Fitting an antibody to a bacterial ferredoxin

The binding site on this bacterial ferredoxin mixes acidic side chains with exposed nonpolar ones. A binder has to cover the nonpolar patches while leaving each carboxylate either in water or beside a polar partner.

Target sequence: MKVWIDQDLCTGDGLCEEIAPDVFTLLDDGLAYVRDKGKTLSDPGGVEGLAVVPAGQEDGTIESAEECPGECIFIEVD

Starting antibody Fv: VH: EVQLQQSGPELVKPGASVKISCKASGYTFTKHLMNWVKQSHGKNLEWIGLISPYSGKTRYNQKFKGKATLTVDKSSRTAYMELLSLTSEDSAVYYCARNYIGIMALDVWGAGTTVTVSS VL: DIQMTQTTSSLSASLGDRVTISCRASQDIRIYLHWYQQKPDGTVNLLIFYTSRLQSGVPSRFSGSGSGTDYSLTISNLEQEDIATYFCQQNYNKLLTFGGGTKLEIK

The two are predicted to dock like this:
Amino acid sequence: MKVWIDQDLCTGDGLCEEIAPDVFTLLDDGLAYVRDKGKTLSDPGGVEGLAVVPAGQEDGTIESAEECPGECIFIEVD
Amino acid sequence: EVQLQQSGPELVKPGASVKISCKASGYTFTKHLMNWVKQSHGKNLEWIGLISPYSGKTRYNQKFKGKATLTVDKSSRTAYMELLSLTSEDSAVYYCARNYIGIMALDVWGAGTTVTVSS
Amino acid sequence: DIQMTQTTSSLSASLGDRVTISCRASQDIRIYLHWYQQKPDGTVNLLIFYTSRLQSGVPSRFSGSGSGTDYSLTISNLEQEDIATYFCQQNYNKLLTFGGGTKLEIK
């Protein structure tokens, strides 16, 4: 499973970081970004900032996409 | 049952504007991005843009900036598209269509609204 | 912008045939390729998303494949209800673009 965030749609509410903190984080710009192996993919974000979801974090990633108010979380399912 | 109900056909004069509607039912309106798509004479589909019903944030195809304005009314679960300064090139069928959650594929489409621009 | 090309604008085939419709992207779009069916009455249905995943309720005679820039939709055992125009669509760059469509007719 892989995931990315559309920062243009992000509302910055932090719910995804609360649900899945190993996958998502908010940065100082008030926007959410994905993490890949502890590295935040912010240069660039978006589809170019595509992270591999760690084993066991798949359900939290799906929940984050479903609950994200801006509908800004996009998932690739293998 | 998930449905997108679009407003009826419009016959309008060049230079006028038109506002067409897309009423959602059977799902949580604010959980899915709403898209608008143009089809001219059975030709290619052209994506116009999208709007988040939650935040009101939009993204437009550059071709339609200044032509189309997307809005939503959460209380009536309705998305709107306004087309400005109409010409014969704006005569088309216009669809609303929602995203899948977490996917930029369009899983539910309205039946389309025919806009005819004639002098 | 990413251009989507369906070089075959129309196809004629017989009931029971296997038909393949092609779609080419102007650059690598990875898995971000989706297929739609537009019936003669104008009704549009999602058939396939992420190149090869069938939408719920779509018959298993529909399949999708491809990677990189080259993608295809295959209809096996063609039925009368498959008379439609088929469109591909990409979203790799957060913008949506459609192919020109392929009209399928039964002879």

The structures and binding outcomes here are computational estimates, and none has been measured. Numbering runs sequentially along each chain, with antibody residues marked VH or VL. Each round modifies the incumbent, the best design so far, and is compared with it.

Q: Round 1 changes VH leucine 33 to tyrosine, tyrosine 54 to histidine and serine 55 to leucine. What happens?

A: The set is predicted to be damaging and is dropped. In the incumbent, VH Leu33 rests against target Leu9 and Glu71, VH Tyr54 covers target Thr11 and Pro69, and VH Ser55 grazes that threonine. The variant cannot be placed reliably, so its contacts are unknown.

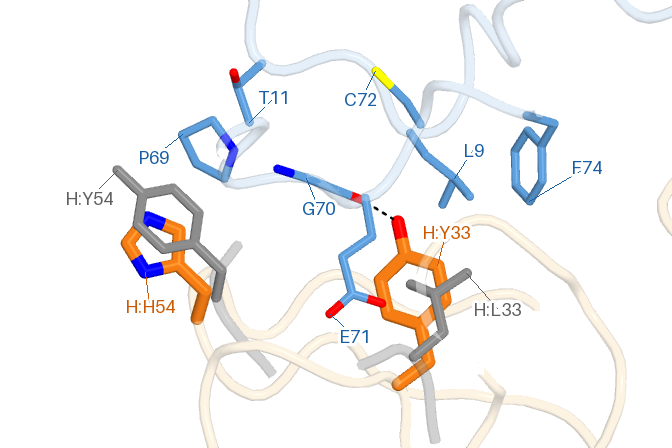
VH leucine 33 to tyrosine and tyrosine 54 to histidine, with old side chains gray, new ones orange, and target residues including Leu9 and Pro69 blue. Each close-up shows one of several predicted models, with close polar atoms joined by dashes; the text counts only contacts that most of the models share.

Q: How does round 2, VL tyrosine 92 to methionine, fare?

A: It is predicted to be tolerated, without gain, so the incumbent stays. Tyrosine lies against target Val47, whereas methionine only brushes it, suggesting that this contact contributes little.

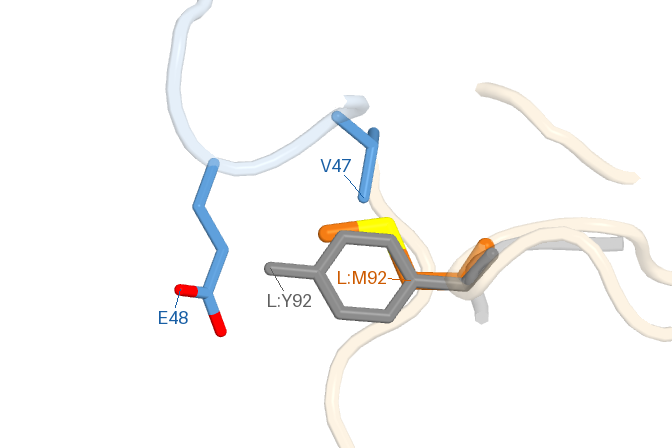
VL tyrosine 92 to methionine, near target Val47 and Glu48.

Q: Round 3 combines VL tyrosine 32 to arginine, arginine 53 to histidine and tyrosine 92 to methionine. What results?

A: Predicted binding is about the same, and the set is not kept. VL Arg32 trades hydrogen bonds to target Trp4 and Glu76 for a salt bridge with Glu76. VL Arg30 loses its own bridge to that glutamate, so the changes may cancel, while packing there passes from VL Ile31 to VL Tyr50. VL His53 still meets target Val77 but lacks arginine's bond to its backbone, and VL Met92 skims target Val47.

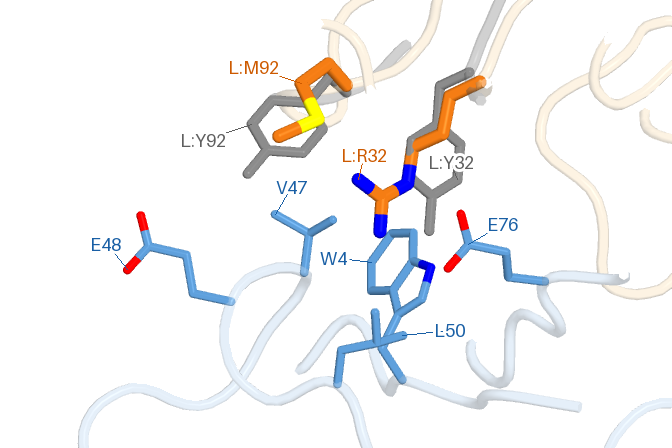
VL tyrosine 32 to arginine and tyrosine 92 to methionine, with target Trp4, Val47 and Glu76.

Q: What comes of round 4, VH lysine 31 to asparagine, leucine 50 to isoleucine and arginine 59 to methionine?

A: The variant is predicted to bind worse and is discarded. VH Lys31 normally pairs with target Glu67 and VH Arg59 with target Asp6 and Asp8, while VH Leu50 contacts target Leu9. Losing those salt bridges is a plausible cause, but no dependable structure of the variant confirms it.

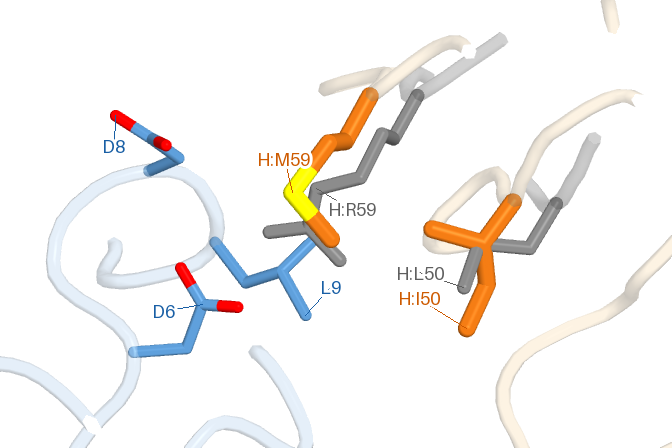
VH arginine 59 to methionine and leucine 50 to isoleucine, beside target Asp6, Asp8 and Leu9.

Q: Round 5 takes VH serine 52 to lysine, VH tyrosine 54 to arginine and VL tyrosine 50 to glutamate. How does it compare?

A: Predicted binding worsens, and the incumbent remains. The substitutions put charges where VH Ser52 grazes target Pro69 and Gly70, VH Tyr54 covers target Thr11 and Pro69, and VL Tyr50 bonds to the target Ile75 backbone. The new arrangement is uncertain, and no single substitution can be blamed.

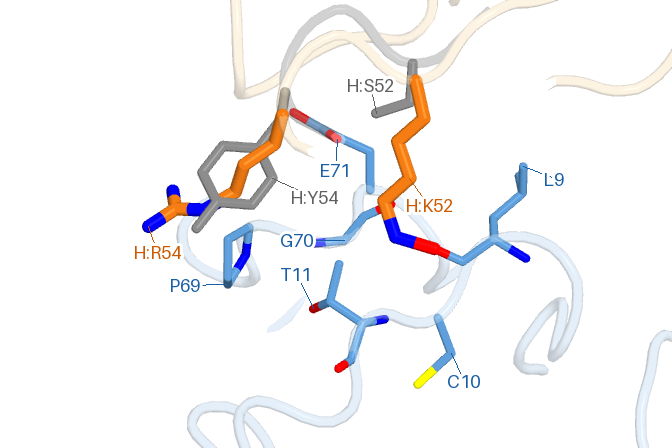
VH serine 52 to lysine and tyrosine 54 to arginine, near target Thr11, Pro69 and Gly70.

Q: What follows in round 6 from VH tyrosine 54 to tryptophan, VL tyrosine 32 to arginine and VL arginine 53 to lysine?

A: Together they are predicted to be damaging and are set aside. They enlarge the ring beside target Thr11 and Pro69 and replace hydrogen-bond partners of target Trp4, Glu76 and Val77. Without a trustworthy model of the complex, the cause stays open.

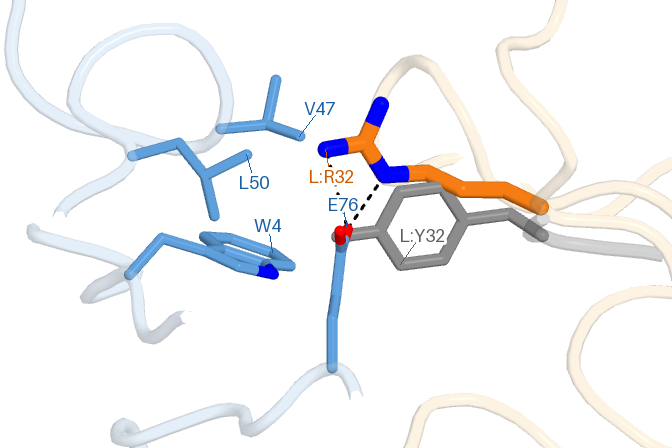
VL tyrosine 32 to arginine, with target Trp4, Val47 and Glu76.

Q: Round 7 changes VH serine 55 to arginine, glycine 102 to glutamine and isoleucine 103 to valine. What is the effect?

A: Worse binding is predicted, so none is kept. VH Ser55 and Ile103 make only glancing contacts, but VH Gly102 in CDR-H3 bonds backbone to backbone with target Ile75. A side chain might obstruct that close approach, although the variant's geometry is unresolved.

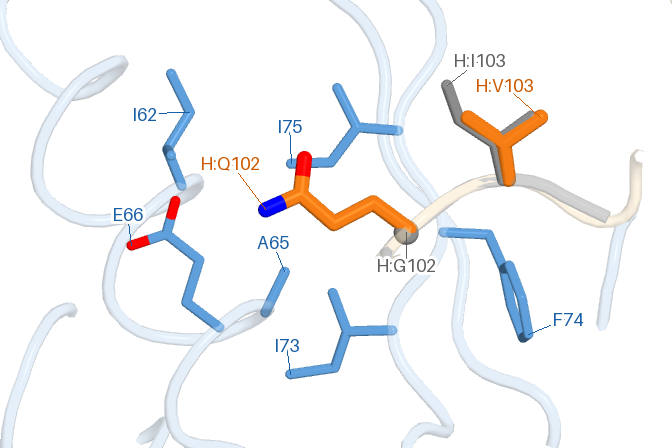
VH glycine 102 to glutamine and isoleucine 103 to valine, near target Glu66, Phe74 and Ile75.

Q: How does round 8 fare, with VH leucine 33 to phenylalanine, serine 55 to glycine and arginine 59 to serine?

A: This design is predicted to bind worse and is dropped. Serine cannot reproduce arginine's salt bridges to target Asp6 and Asp8, and phenylalanine may crowd target Leu9 and Glu71. Both are inferences, since no reliable placement emerges.

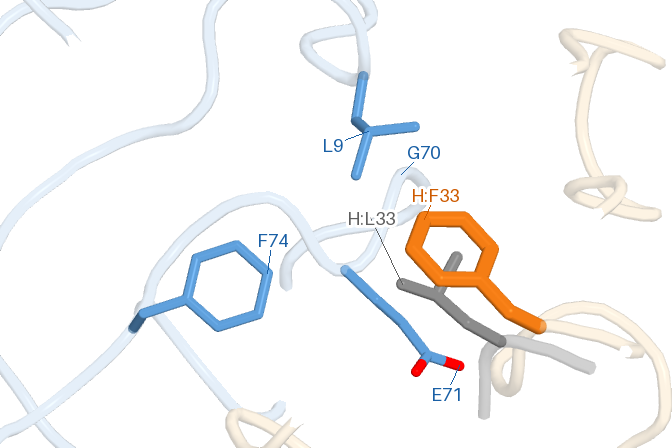
VH leucine 33 to phenylalanine, beside target Leu9, Glu71 and Phe74.

Q: Round 9 combines VL tyrosine 32 to arginine, tyrosine 50 to glutamate and arginine 53 to histidine. What results?

A: The trio is predicted to be advantageous and gives a new incumbent. VL Arg32 lies against target Trp4 and forms a salt bridge with Glu76, replacing tyrosine's hydrogen bonds. VL Glu50 leaves tyrosine's partner, target Ile75, to rest on Glu76 and bond to the Val77 backbone. VL His53 preserves both packing and a backbone bond at target Val77. Nearby, VL Arg30 gains target Leu50, and VL Lys94 takes over target Val47 from VL Tyr92. Each substitution has appeared in a set that brought no gain, so the benefit seems to depend on context.

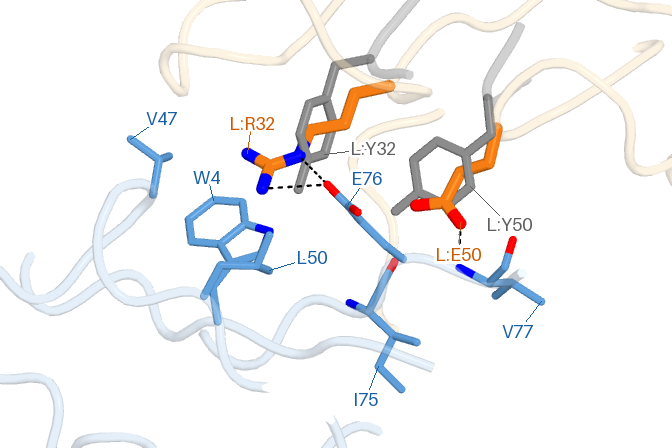
VL tyrosine 32 to arginine and tyrosine 50 to glutamate, with target Trp4, Ile75, Glu76 and Val77.

Q: What does VH histidine 32 to arginine do in round 10?

A: It is predicted to be neutral and is not adopted. The histidine residue bonds to target Glu71 through its backbone, while arginine hardly reaches that glutamate. The added charge forms no salt bridge.

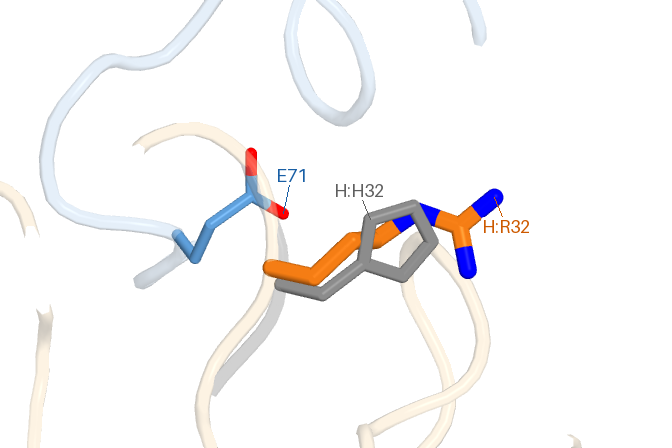
VH histidine 32 to arginine, beside target Glu71.

Q: Round 11 changes VL phenylalanine 49 to tryptophan. How does it compare?

A: The variant is predicted to bind better and becomes the incumbent. Phenylalanine at this framework position has no consistent target contact, but the larger indole reaches target Val77. VH Ile103 also settles against target Ile75. Added nonpolar packing probably explains the gain.

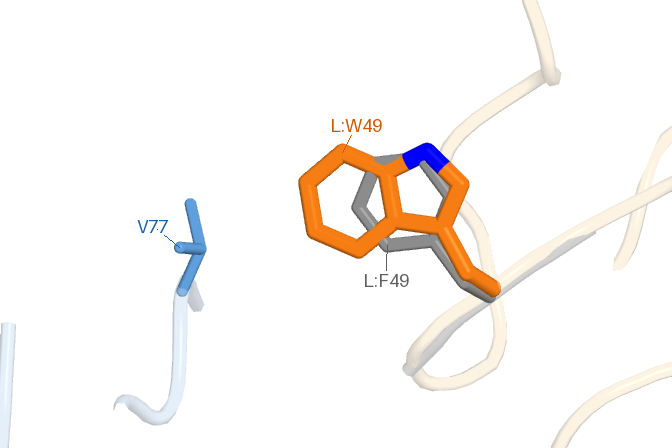
VL phenylalanine 49 to tryptophan, beside target Val77.

Q: What comes of VH leucine 33 to lysine in round 12?

A: It is predicted to be severely damaging and is rejected. Lysine retains leucine's packing against target Leu9 and Glu71 and adds hydrogen bonds and a salt bridge to the latter, so the contacts do not explain the loss. Possibly, stripping water from the charged amine costs more than the pairing returns.

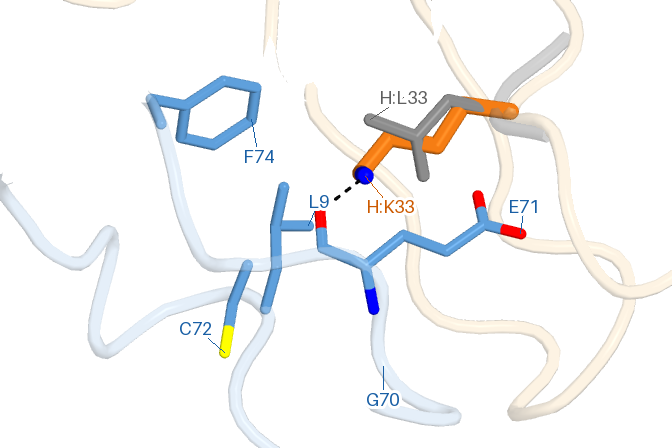
VH leucine 33 to lysine, with target Leu9, Glu71 and Phe74.

Q: Round 13 applies VL tyrosine 92 to methionine to the current incumbent. What happens?

A: Again it is predicted to be tolerated and is not kept. Both side chains now only graze target Val47, and a new contact between VH Met104 and target Trp4 brings no evident benefit.

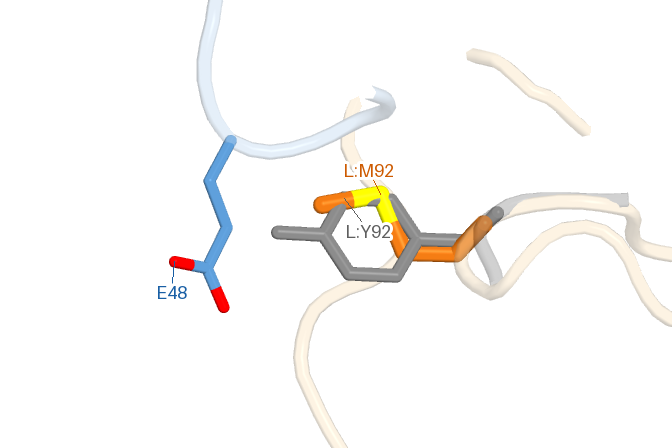
VL tyrosine 92 to methionine, near target Glu48.

Q: How does VH leucine 50 to valine fare in round 14?

A: Predicted binding is worse, so leucine stays. Its light touch on target Leu9 disappears with the shorter valine, and VH Arg59 loses its salt bridge to target Asp8. Leucine may help position that arginine.

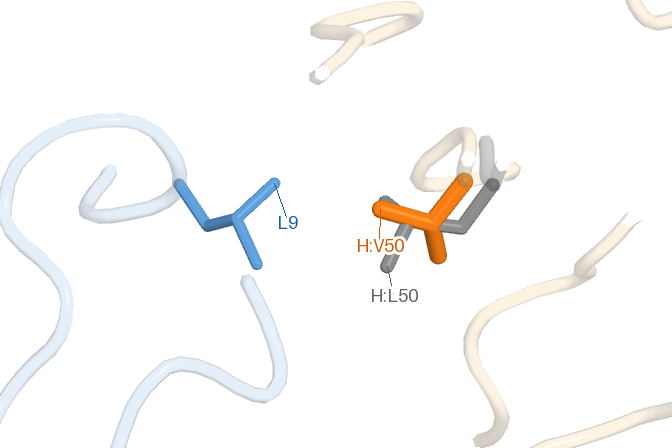
VH leucine 50 to valine, near target Leu9.

Q: What follows in round 15 from VH tyrosine 54 to phenylalanine?

A: The substitution is predicted to be tolerated but brings no gain, so the incumbent keeps tyrosine. Both rings cover target Thr11 and Pro69, which suggests that the tyrosine hydroxyl adds little here.

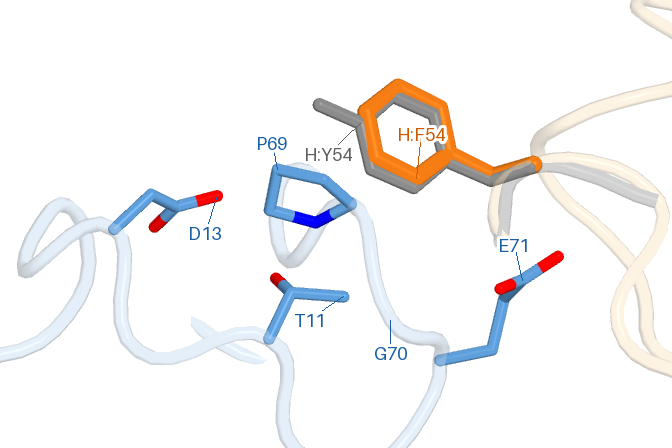
VH tyrosine 54 to phenylalanine, beside target Thr11 and Pro69.

Q: Round 16 changes VH lysine 57 to valine. What is the effect?

A: The substitution is predicted to be advantageous and is kept. Lysine lies against target Leu9, whereas valine just brushes target Asp8 and Leu9. Reduced contact does not explain the gain, though a compact side chain may cost less to immobilize.

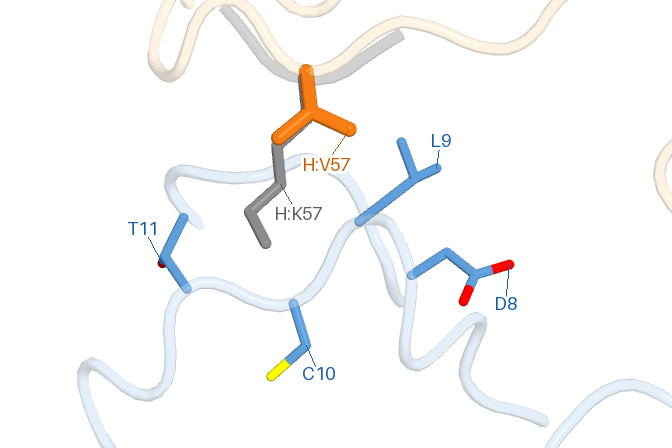
VH lysine 57 to valine, near target Asp8 and Leu9.

The best design overall: VH: EVQLQQSGPELVKPGASVKISCKASGYTFTKHLMNWVKQSHGKNLEWIGLISPYSGVTRYNQKFKGKATLTVDKSSRTAYMELLSLTSEDSAVYYCARNYIGIMALDVWGAGTTVTVSS VL: DIQMTQTTSSLSASLGDRVTISCRASQDIRIRLHWYQQKPDGTVNLLIWETSHLQSGVPSRFSGSGSGTDYSLTISNLEQEDIATYFCQQNYNKLLTFGGGTKLEIK

It carries VL Arg32, Trp49, Glu50 and His53 together with VH Val57. It is predicted to bind far better than the start, with moderate confidence in the modelled interface.

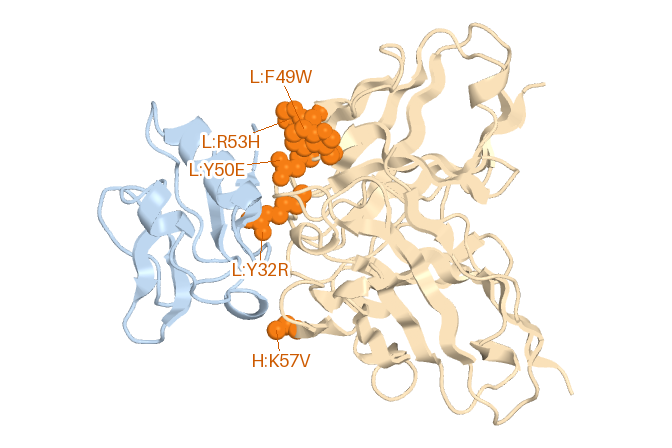
The final complex, with the target pale blue, the binder pale orange and substituted side chains as orange spheres.

The predictions favor positive charges at particular places: VH Lys31 at target Glu67, VH Arg59 and VL Lys94 at target Asp6 and Asp8, and VL Arg30 and Arg32 at target Glu76. Around target Val77, they favor the large ring of VL Trp49 and backbone bonds from VL Glu50 and His53, a pair adopted together with VL Arg32.

The favored design also keeps aliphatic VH Leu33 and Leu50 near target Leu9, VH Ile101 on target Glu66, VH Met104 on target Phe74, and VH Gly102 against the target Ile75 backbone. VH position 54 accepts tyrosine or phenylalanine, VL position 92 accepts tyrosine or methionine, and VH position 57 prefers valine to lysine. The predictions argue against shortening VH Leu50 and, less directly, against replacing VH Arg59 or Gly102. Above all, they disfavor lysine at VH position 33, even with a target carboxylate within reach.